Nanobody swaps against the STAS/SEC14 domain-containing protein of Gammaproteobacteria

Target, the STAS/SEC14 domain-containing protein: MNQFLAHGQFYIRTEGQCLYTQMLGVWNKEGTERYSQAVKNQAQRMLSSPWARIVDLAEFEGGGSEVTAELTRLQRWAKDNSCIYVVFILPKSLVEYMLQSAHDVYQPFEIVQSKQEAEILAQQQLQQYTVI
Binder, the starting nanobody and first template: EVQLVESGGGLVQAGGSLRLSCAASGFTISRYPMYWYRQAPGKEREWVAAILTLGRTYYADSVKGRFTISRDNSKNTVYLQMNSLKPEDTAVYYCNVWTSRGGGGIDSYWGQGTQVTVSS

Predicted starting complex, target first:
């Protein structure tokens, strides 16, 4: 039985074939597993067509190696389930940390500093991928 | 097919400069983020610089102010201008891309690398 309470606040919403998530605060393994399941549940209606993720990390404060490992598994799941693009929203000060692990992101991605930029890019990539 | 070919490496004295090139084929470089990594003997590959789809550039702290990543879309080529080189910059330098339009779907592609050696 899991002995630790889940830590990590998140919000998820969808619009068309784009799934937006915001992650906030410090996370543990159990919180990250809850988030991964929520992402998979929310994505269910999108899986038959190309979809994109926006991952808002502007208020994310990190977690240990178990958090990173679970997020990496989620990235692989998304690649395997028709997710064609990811946009990360990060403060400039955190971009280096994200790019140090870029080889563990299994699909095309971009890093921006605003939600508006992220929405534009995700829509552009979905349009370009869908040739008609 | 997606190919990346690095060139421009060589031997240089500390304080010197080199310009690396990554010639890309099989995709349009301006539509995808492009990255430089390096790997020194006995060490893990590490990120050096990125140029993202919107043209923003980012650098590892160890190279900030000395290295500049750029691209020339007409030549489908990414560059790494390396100034004020130090012996610690000695490594094989690789360019990297993730693309959803390369042969075989969404994959990470790497060049074969180019050796940079900085003597003291």

The structures and binding effects described here are all computed predictions; none of them has been measured. Residues are numbered sequentially along each chain.

1. I'd welcome your opinion on whether R56T together with T99I pushes the predicted affinity of the binder up or down. R56 sits in CDR2 and T99 in CDR3. The model finds no clear placement for the starting nanobody on the target, so there are no trustworthy old contacts to describe.

Result: Up, by a large predicted margin, and this variant becomes the template. The model now settles on a binding pose. In it, the binder's I99 lightly meets the target's P108, while T56 has no lasting contact. Those contacts are too slight to explain the gain, and the two swaps are not separated.

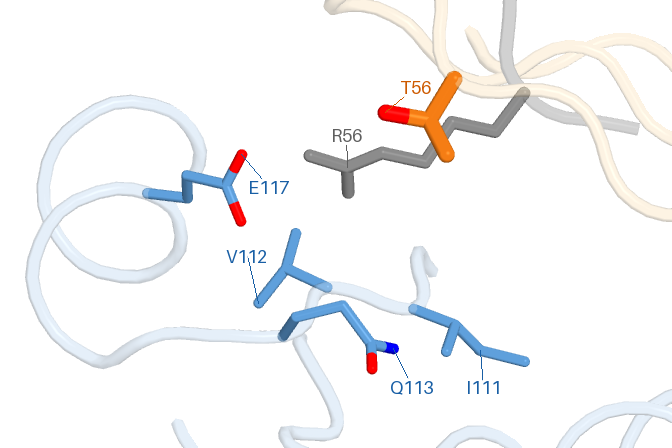
Close-up of R56T in the binder, with the old side chain in gray, the new one in orange, and target residues including I111, Q113 and E117 in blue. Dashes in these pictures mark polar contacts in a single prediction; the text goes by what most predictions agree on, which may be fewer bonds.

2. Should I prioritize T53M plus S100V when choosing which binders to make? In the template, T53 of CDR2 hydrogen-bonds to the target's E110 through both its backbone and its side chain, and it also rests against L121. S100 of CDR3 lies against the target's I84 and Y129.

Result: No, deprioritize the pair; predicted binding falls a long way, and the template stays. The model loses its clear pose, so there are no new contacts to compare. One likely factor is that M cannot replace the side-chain hydrogen bond T makes to E110. S100V may also contribute.

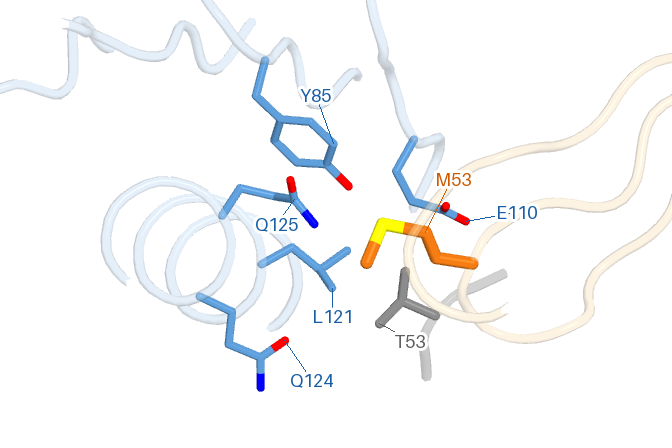
Close-up of T53M in the binder, near E110 and L121 of the target.

3. Is the variant carrying P33E and D107R predicted to be the better binder here? P33 in CDR1 rests against the target's E110, and D107 in CDR3 rests against P108.

Result: No, predicted much worse, so the template is kept. Again no clear pose emerges. P33E would bring a negative charge toward the target's E110, which is also negative, and that repulsion probably hurts. The share due to D107R is unknown.

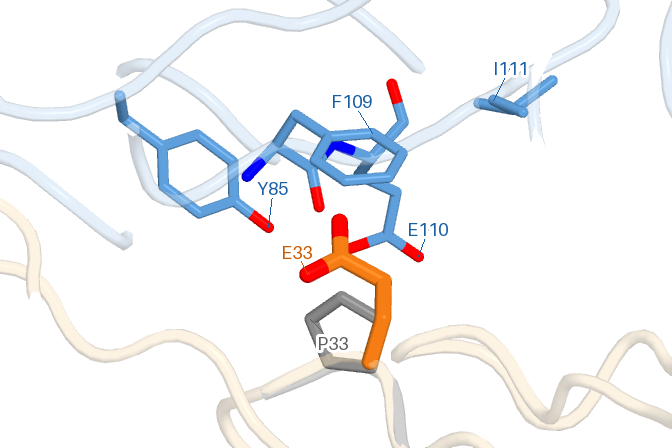
Close-up of P33E in the binder, laid onto the earlier design's pose, near F109, E110 and I111 of the target.

4. If Y35H and R101I were made, would you call the result a stronger or weaker binder? Y35 in CDR1 sits against the target's L99, and its side chain hydrogen-bonds to the backbone of F109. R101 in CDR3 only brushes Y129.

Result: Weaker, by a wide predicted margin, and the template does not change. The model no longer offers a clear pose. H is smaller and more polar than Y, so it may suit the greasy L99 and F109 less well. The pair leaves the effect of R101I open.

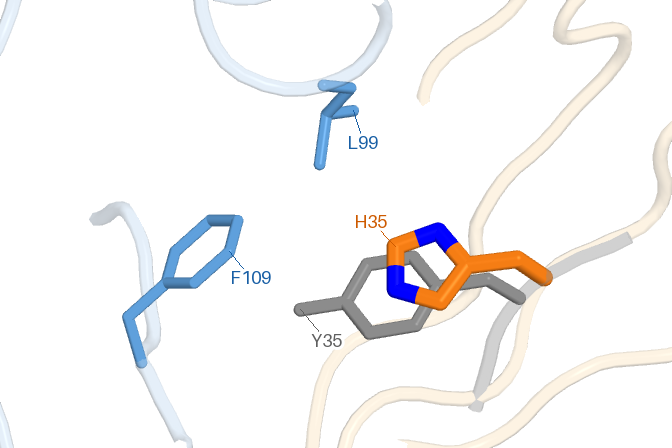
Close-up of Y35H in the binder, beside L99 and F109 of the target.

5. Does R31L combined with L52M push the predicted affinity up or down, in your opinion? R31 in CDR1 makes a backbone hydrogen bond to the target's Q125, and its side chain lies against Q128. L52 in CDR2 sits against E110 and I111.

Result: Up, by a plain predicted margin; both swaps enter the template. L31 keeps the backbone bond to Q125 but gives up the contact with Q128, while M52 covers the same two residues as L52 did. Nothing in these contacts accounts for the improvement, and neither swap can be credited alone.

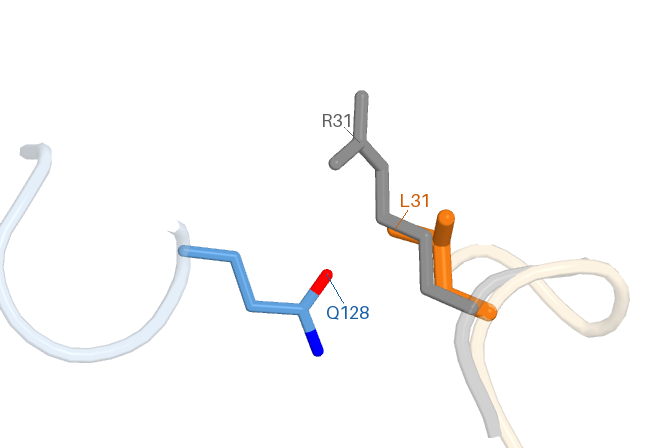
Close-up of R31L in the binder, near Q128 of the target.

6. Should I prioritize L54V when choosing which binders to make? L54 in CDR2 rests on E117 and L121, two residues of a target helix. V is also greasy, but shorter.

Result: No, deprioritize it; predicted binding falls by a plain margin, and the template stays. V54 only skims E110 and E117 and no longer reaches L121. Its neighbor T53 also leaves L121 and leans on E110 instead. The shorter side chain probably fills this greasy spot less well, and here a single swap carries the whole effect.

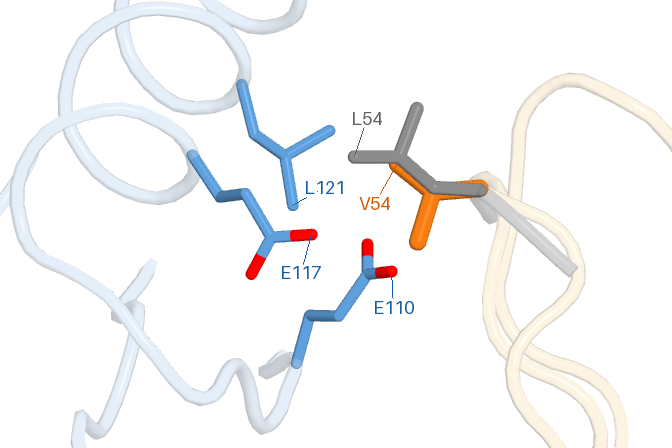
Close-up of L54V in the binder, near E110, E117 and L121 of the target.

7. Is the P33I and M52F variant predicted to be the better binder here? P33 in CDR1 lies against the target's E110. M52 in CDR2 covers E110 and I111.

Result: No, predicted much worse, and the template is unchanged. The model cannot place this variant clearly. Both new side chains are greasy, so lost greasiness is not an obvious cause. The bulky, rigid ring of F may fit less easily than the flexible M, but the pair does not show which swap does the harm.

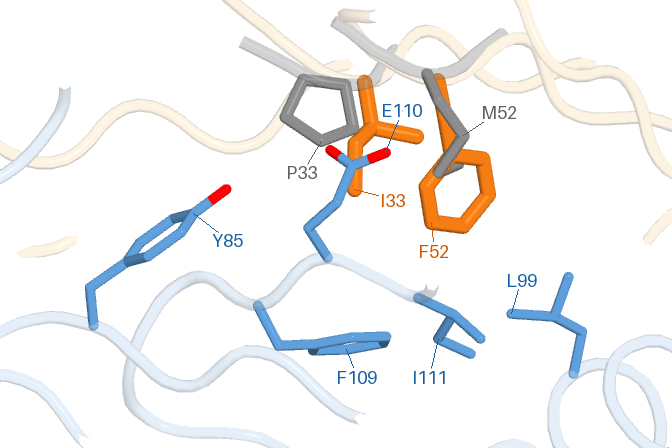
Close-up of M52F and P33I in the binder, near F109, E110 and I111 of the target.

8. If Y35F were made, would you call the result a stronger or weaker binder? Y35 in CDR1 now sits against the target's L99 and F109, with no hydrogen bond of its own to the target. F is the same ring without the hydroxyl.

Result: Stronger, by a large predicted margin, and F35 joins the template. F35 still rests on F109. Elsewhere, Y58 now contacts E96, the backbone of Y59 hydrogen-bonds to E96, and A60 meets Q100. In exchange, Y37 and the backbone of W47 lose hydrogen bonds to L99 and Q100, and W98 leaves H103. A likely reason for the gain is that a polar hydroxyl no longer sits in a greasy spot.

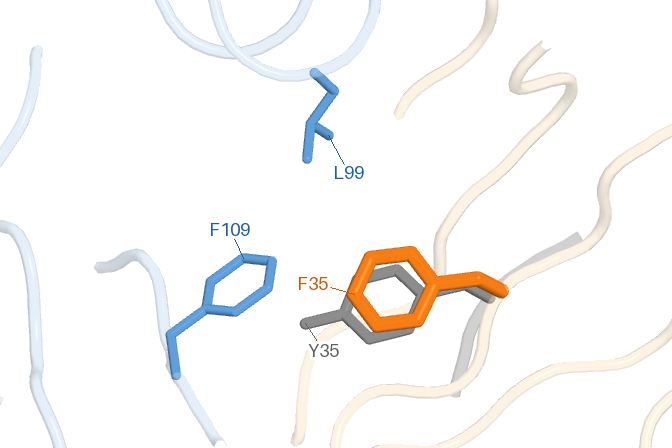
Close-up of Y35F in the binder, beside L99 and F109 of the target.

9. Would S100V with I106L push the predicted affinity up or down? I'd welcome your opinion. S100 in CDR3 rests against the target's Y129. I106, also in CDR3, has no lasting contact with the target.

Result: Down, by a large predicted margin; the template stays. V100 actually touches more of the target, reaching I84 and P108 as well as Y129, and L106 still touches nothing steadily. Meanwhile the links from Y58 and Y59 to E96 and from A60 to Q100 disappear. The bulkier V may crowd a place that suits a small residue.

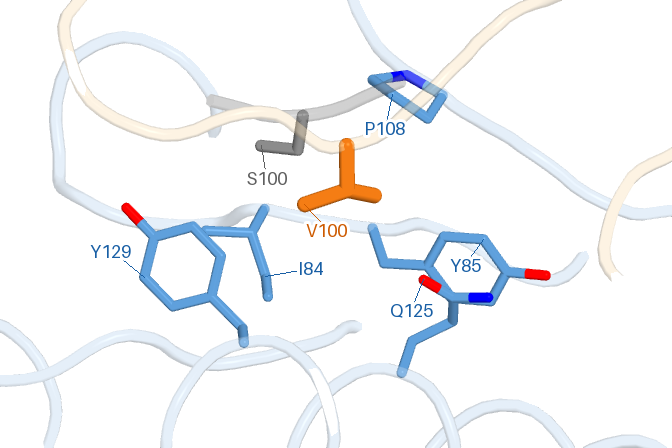
Close-up of S100V in the binder, near I84, P108 and Y129 of the target.

10. Should I prioritize Y32F plus D107T when choosing which binders to make? Y32 in CDR1 just grazes the target's Q125 and Q128. D107 in CDR3 forms a salt bridge with K79 and lies against P108.

Result: No, deprioritize the pair; predicted binding falls, though less steeply than in the last variant, and the template stays. F32 grazes the same two residues, whereas T107 has no lasting contact. The backbone of R101 gains a hydrogen bond to Y129. T has no charge to pair with K79, which probably explains part of the loss.

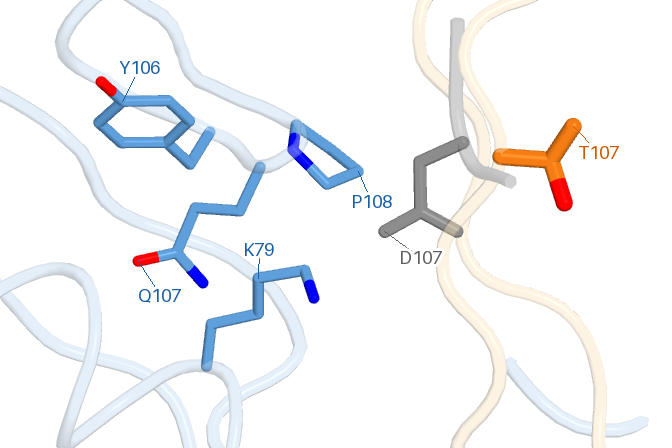
Close-up of D107T in the binder, near K79 and P108 of the target.

11. Is the R101G variant predicted to be the better binder here? R101 in CDR3 makes only light contact with the target's Y129, and G removes its side chain altogether.

Result: No, predicted comparable; the template keeps R101. G101 still has the same light contact with Y129. The long, charged side chain seems to add little, which fits how little it touches.

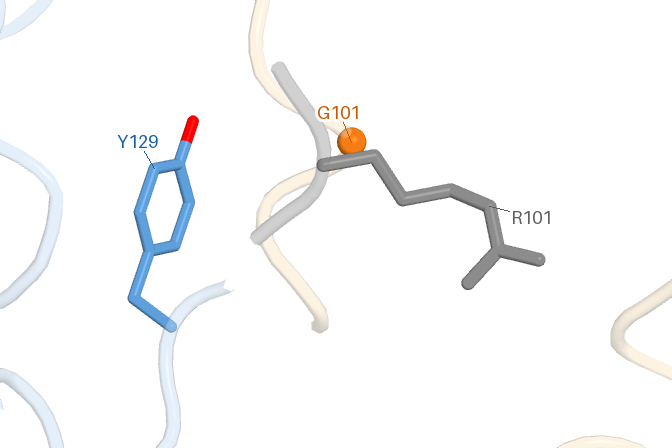
Close-up of R101G in the binder, near Y129 of the target.

12. If S100V and R101G were made together, would you call the result a stronger or weaker binder? In the template, S100 rests against the target's Y129, and R101 brushes the same residue.

Result: Weaker, by a large predicted margin, so the template stays. V100 again spreads over I84, P108 and Y129, and I106 moves against K79 and Q107. But D107 loses its salt bridge with K79, M52 leaves I111, and the backbone of D61 loses its bond to Q100. Since R101G alone is neutral, the bulk of V100 is the likelier problem, unless the two swaps act on each other.

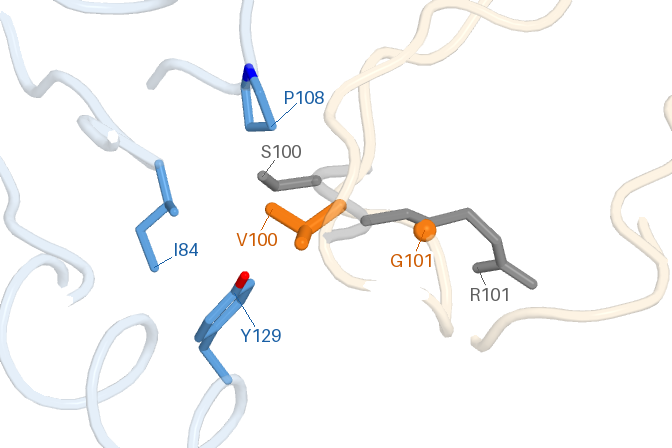
Close-up of S100V and R101G in the binder, near I84, P108 and Y129 of the target.

13. What is your opinion of Y32F with D107E: does it push the predicted affinity up or down? Y32 grazes the target's Q125 and Q128. D107 holds the salt bridge with K79 and touches P108. E carries the same charge as D on a longer side chain.

Result: Down, by a large predicted margin; the template stays. The whole pose shifts. F32 now lies on P108, and E107 makes no lasting contact. P33 leaves E110, L54 leaves E117, and Y58 trades E96 for I111. Negative charge at 107 is evidently not enough by itself in the model, and the extra length of E may be a poor fit.

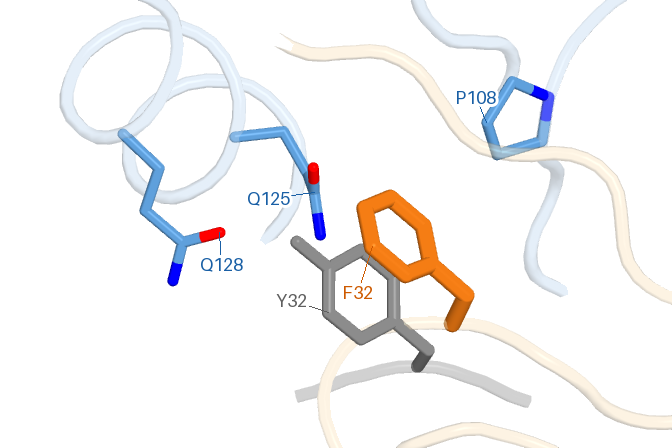
Close-up of Y32F in the binder, near P108, Q125 and Q128 of the target.

14. Should I prioritize L31R plus S100V when choosing which binders to make? L31 in CDR1 offers a backbone hydrogen bond to the target's Q125, and S100 in CDR3 rests against Y129.

Result: No, deprioritize the pair; predicted binding falls far, and the template stays. The pose shifts here too. R31 only skims Q125, Q128 and Y129, and its backbone bond is gone. V100 and I106 both lie against I84 and P108, while Y58, Y59 and A60 lose their links to E96 and Q100. The bulk of V100 may again be to blame, but L31R could share in it.

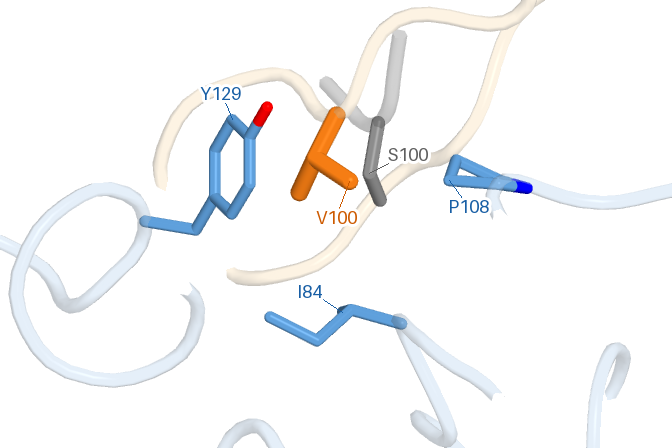
Close-up of S100V in the binder, near I84, P108 and Y129 of the target.

15. Is the variant with I99Y and D107N predicted to be the better binder here? I99 in CDR3 lightly meets the target's P108. D107 pairs with K79 and rests on P108. N is close to D in size but uncharged.

Result: No, predicted much worse; the template stays. Y99 and N107 both touch P108 only lightly, and the salt bridge to K79 is gone. Y37 and the backbone of W47 regain hydrogen bonds to L99 and Q100, and F35 reaches L99, but the E96 links of Y58 and Y59 and A60's contact with Q100 are lost. The missing charge at 107 is a plausible cause, with I99Y unresolved.

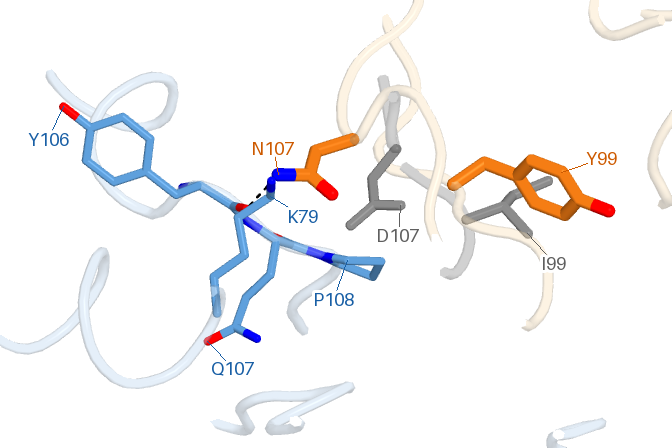
Close-up of D107N and I99Y in the binder, near K79 and P108 of the target.

16. If F35Y and G105V were made, would you call the result a stronger or weaker binder? F35 in CDR1 rests on the target's F109, and G105 in CDR3 brushes K79.

Result: Weaker, by a large predicted margin; the template stays. Y35 touches L99 and F109, and its side chain hydrogen-bonds to the backbone of F109, yet Y58, Y59 and A60 lose their contacts with E96 and Q100. V105 has no lasting contact. Restoring the polar hydroxyl in a greasy spot probably costs more than its new bond returns, though G105V may add to the loss.

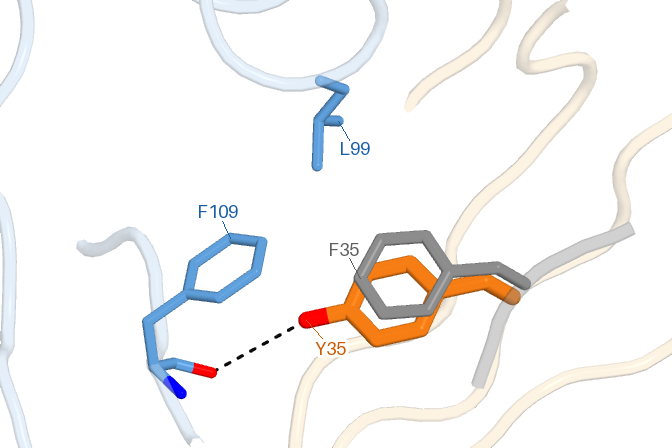
Close-up of F35Y in the binder, beside L99 and F109 of the target.

17. I'd like your opinion once more: does L31T with S100M push the predicted affinity up or down? L31 holds its backbone hydrogen bond to the target's Q125, and S100 rests on Y129.

Result: Down, by a large predicted margin, and the template stays. T31 has no lasting contact. M100 covers I84, P108 and Y129, and I106 moves against Q107 and P108, but the contacts of Y58, Y59 and A60 with E96 and Q100 vanish. Like V, M is much larger than S, which may be the trouble, though the lost bond at 31 could matter too.

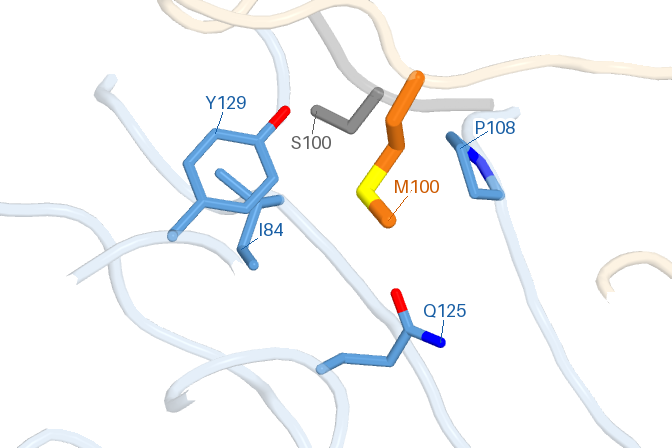
Close-up of S100M in the binder, near I84, P108 and Y129 of the target.

The best design overall is the template from Y35F. It carries R31L, Y35F, L52M, R56T and T99I, and it is predicted to bind far better than the starting nanobody.

Final binder: EVQLVESGGGLVQAGGSLRLSCAASGFTISLYPMFWYRQAPGKEREWVAAIMTLGTTYYADSVKGRFTISRDNSKNTVYLQMNSLKPEDTAVYYCNVWISRGGGGIDSYWGQGTQVTVSS

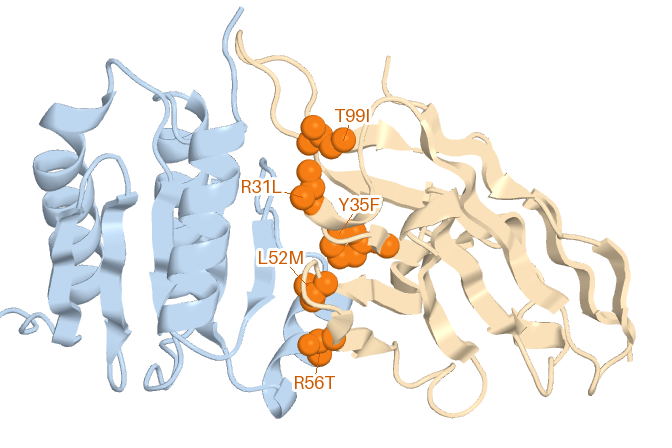
The whole final complex, with the target in pale blue, the binder in pale orange, and the side chains that differ from the start shown as orange spheres.

What this target wants from a binder, as far as the predictions favor anything, is a snug, mostly greasy surface with a few well-placed polar contacts. In CDR1, position 35 favors F against F109: Y is worse as a single swap, and H loses in a pair. P33 sits by E110, and both E and I lose there, though always alongside another swap. L31 came in with a gain, but its own share is unproven.

In CDR2, L54 needs its full length to reach L121, the clearest single-swap lesson after F35. M52 lies against E110 and I111, and T53 hydrogen-bonds to E110; replacing either loses, but only in pairs. Y58, the backbone of Y59 and the framework residues W47, A60 and K64 gather around E96 and Q100, with K64 supplying a positive charge to E96. They are untested, but several losing variants give up some of these contacts.

In CDR3, position 100 favors a small residue such as S. V and M touch more of the target yet lose every time, always in pairs, with the R101G comparison pointing most directly at V. Position 107 favors D, which pairs with K79; R, T, E and N all lose, again in pairs. Position 101 tolerates G. The predictions therefore advise against bulk at 100, a hydroxyl at 35, a shortened side chain at 54, and new negative charge beside E110. They also warn that extra contact in one place does not make up for contacts lost elsewhere.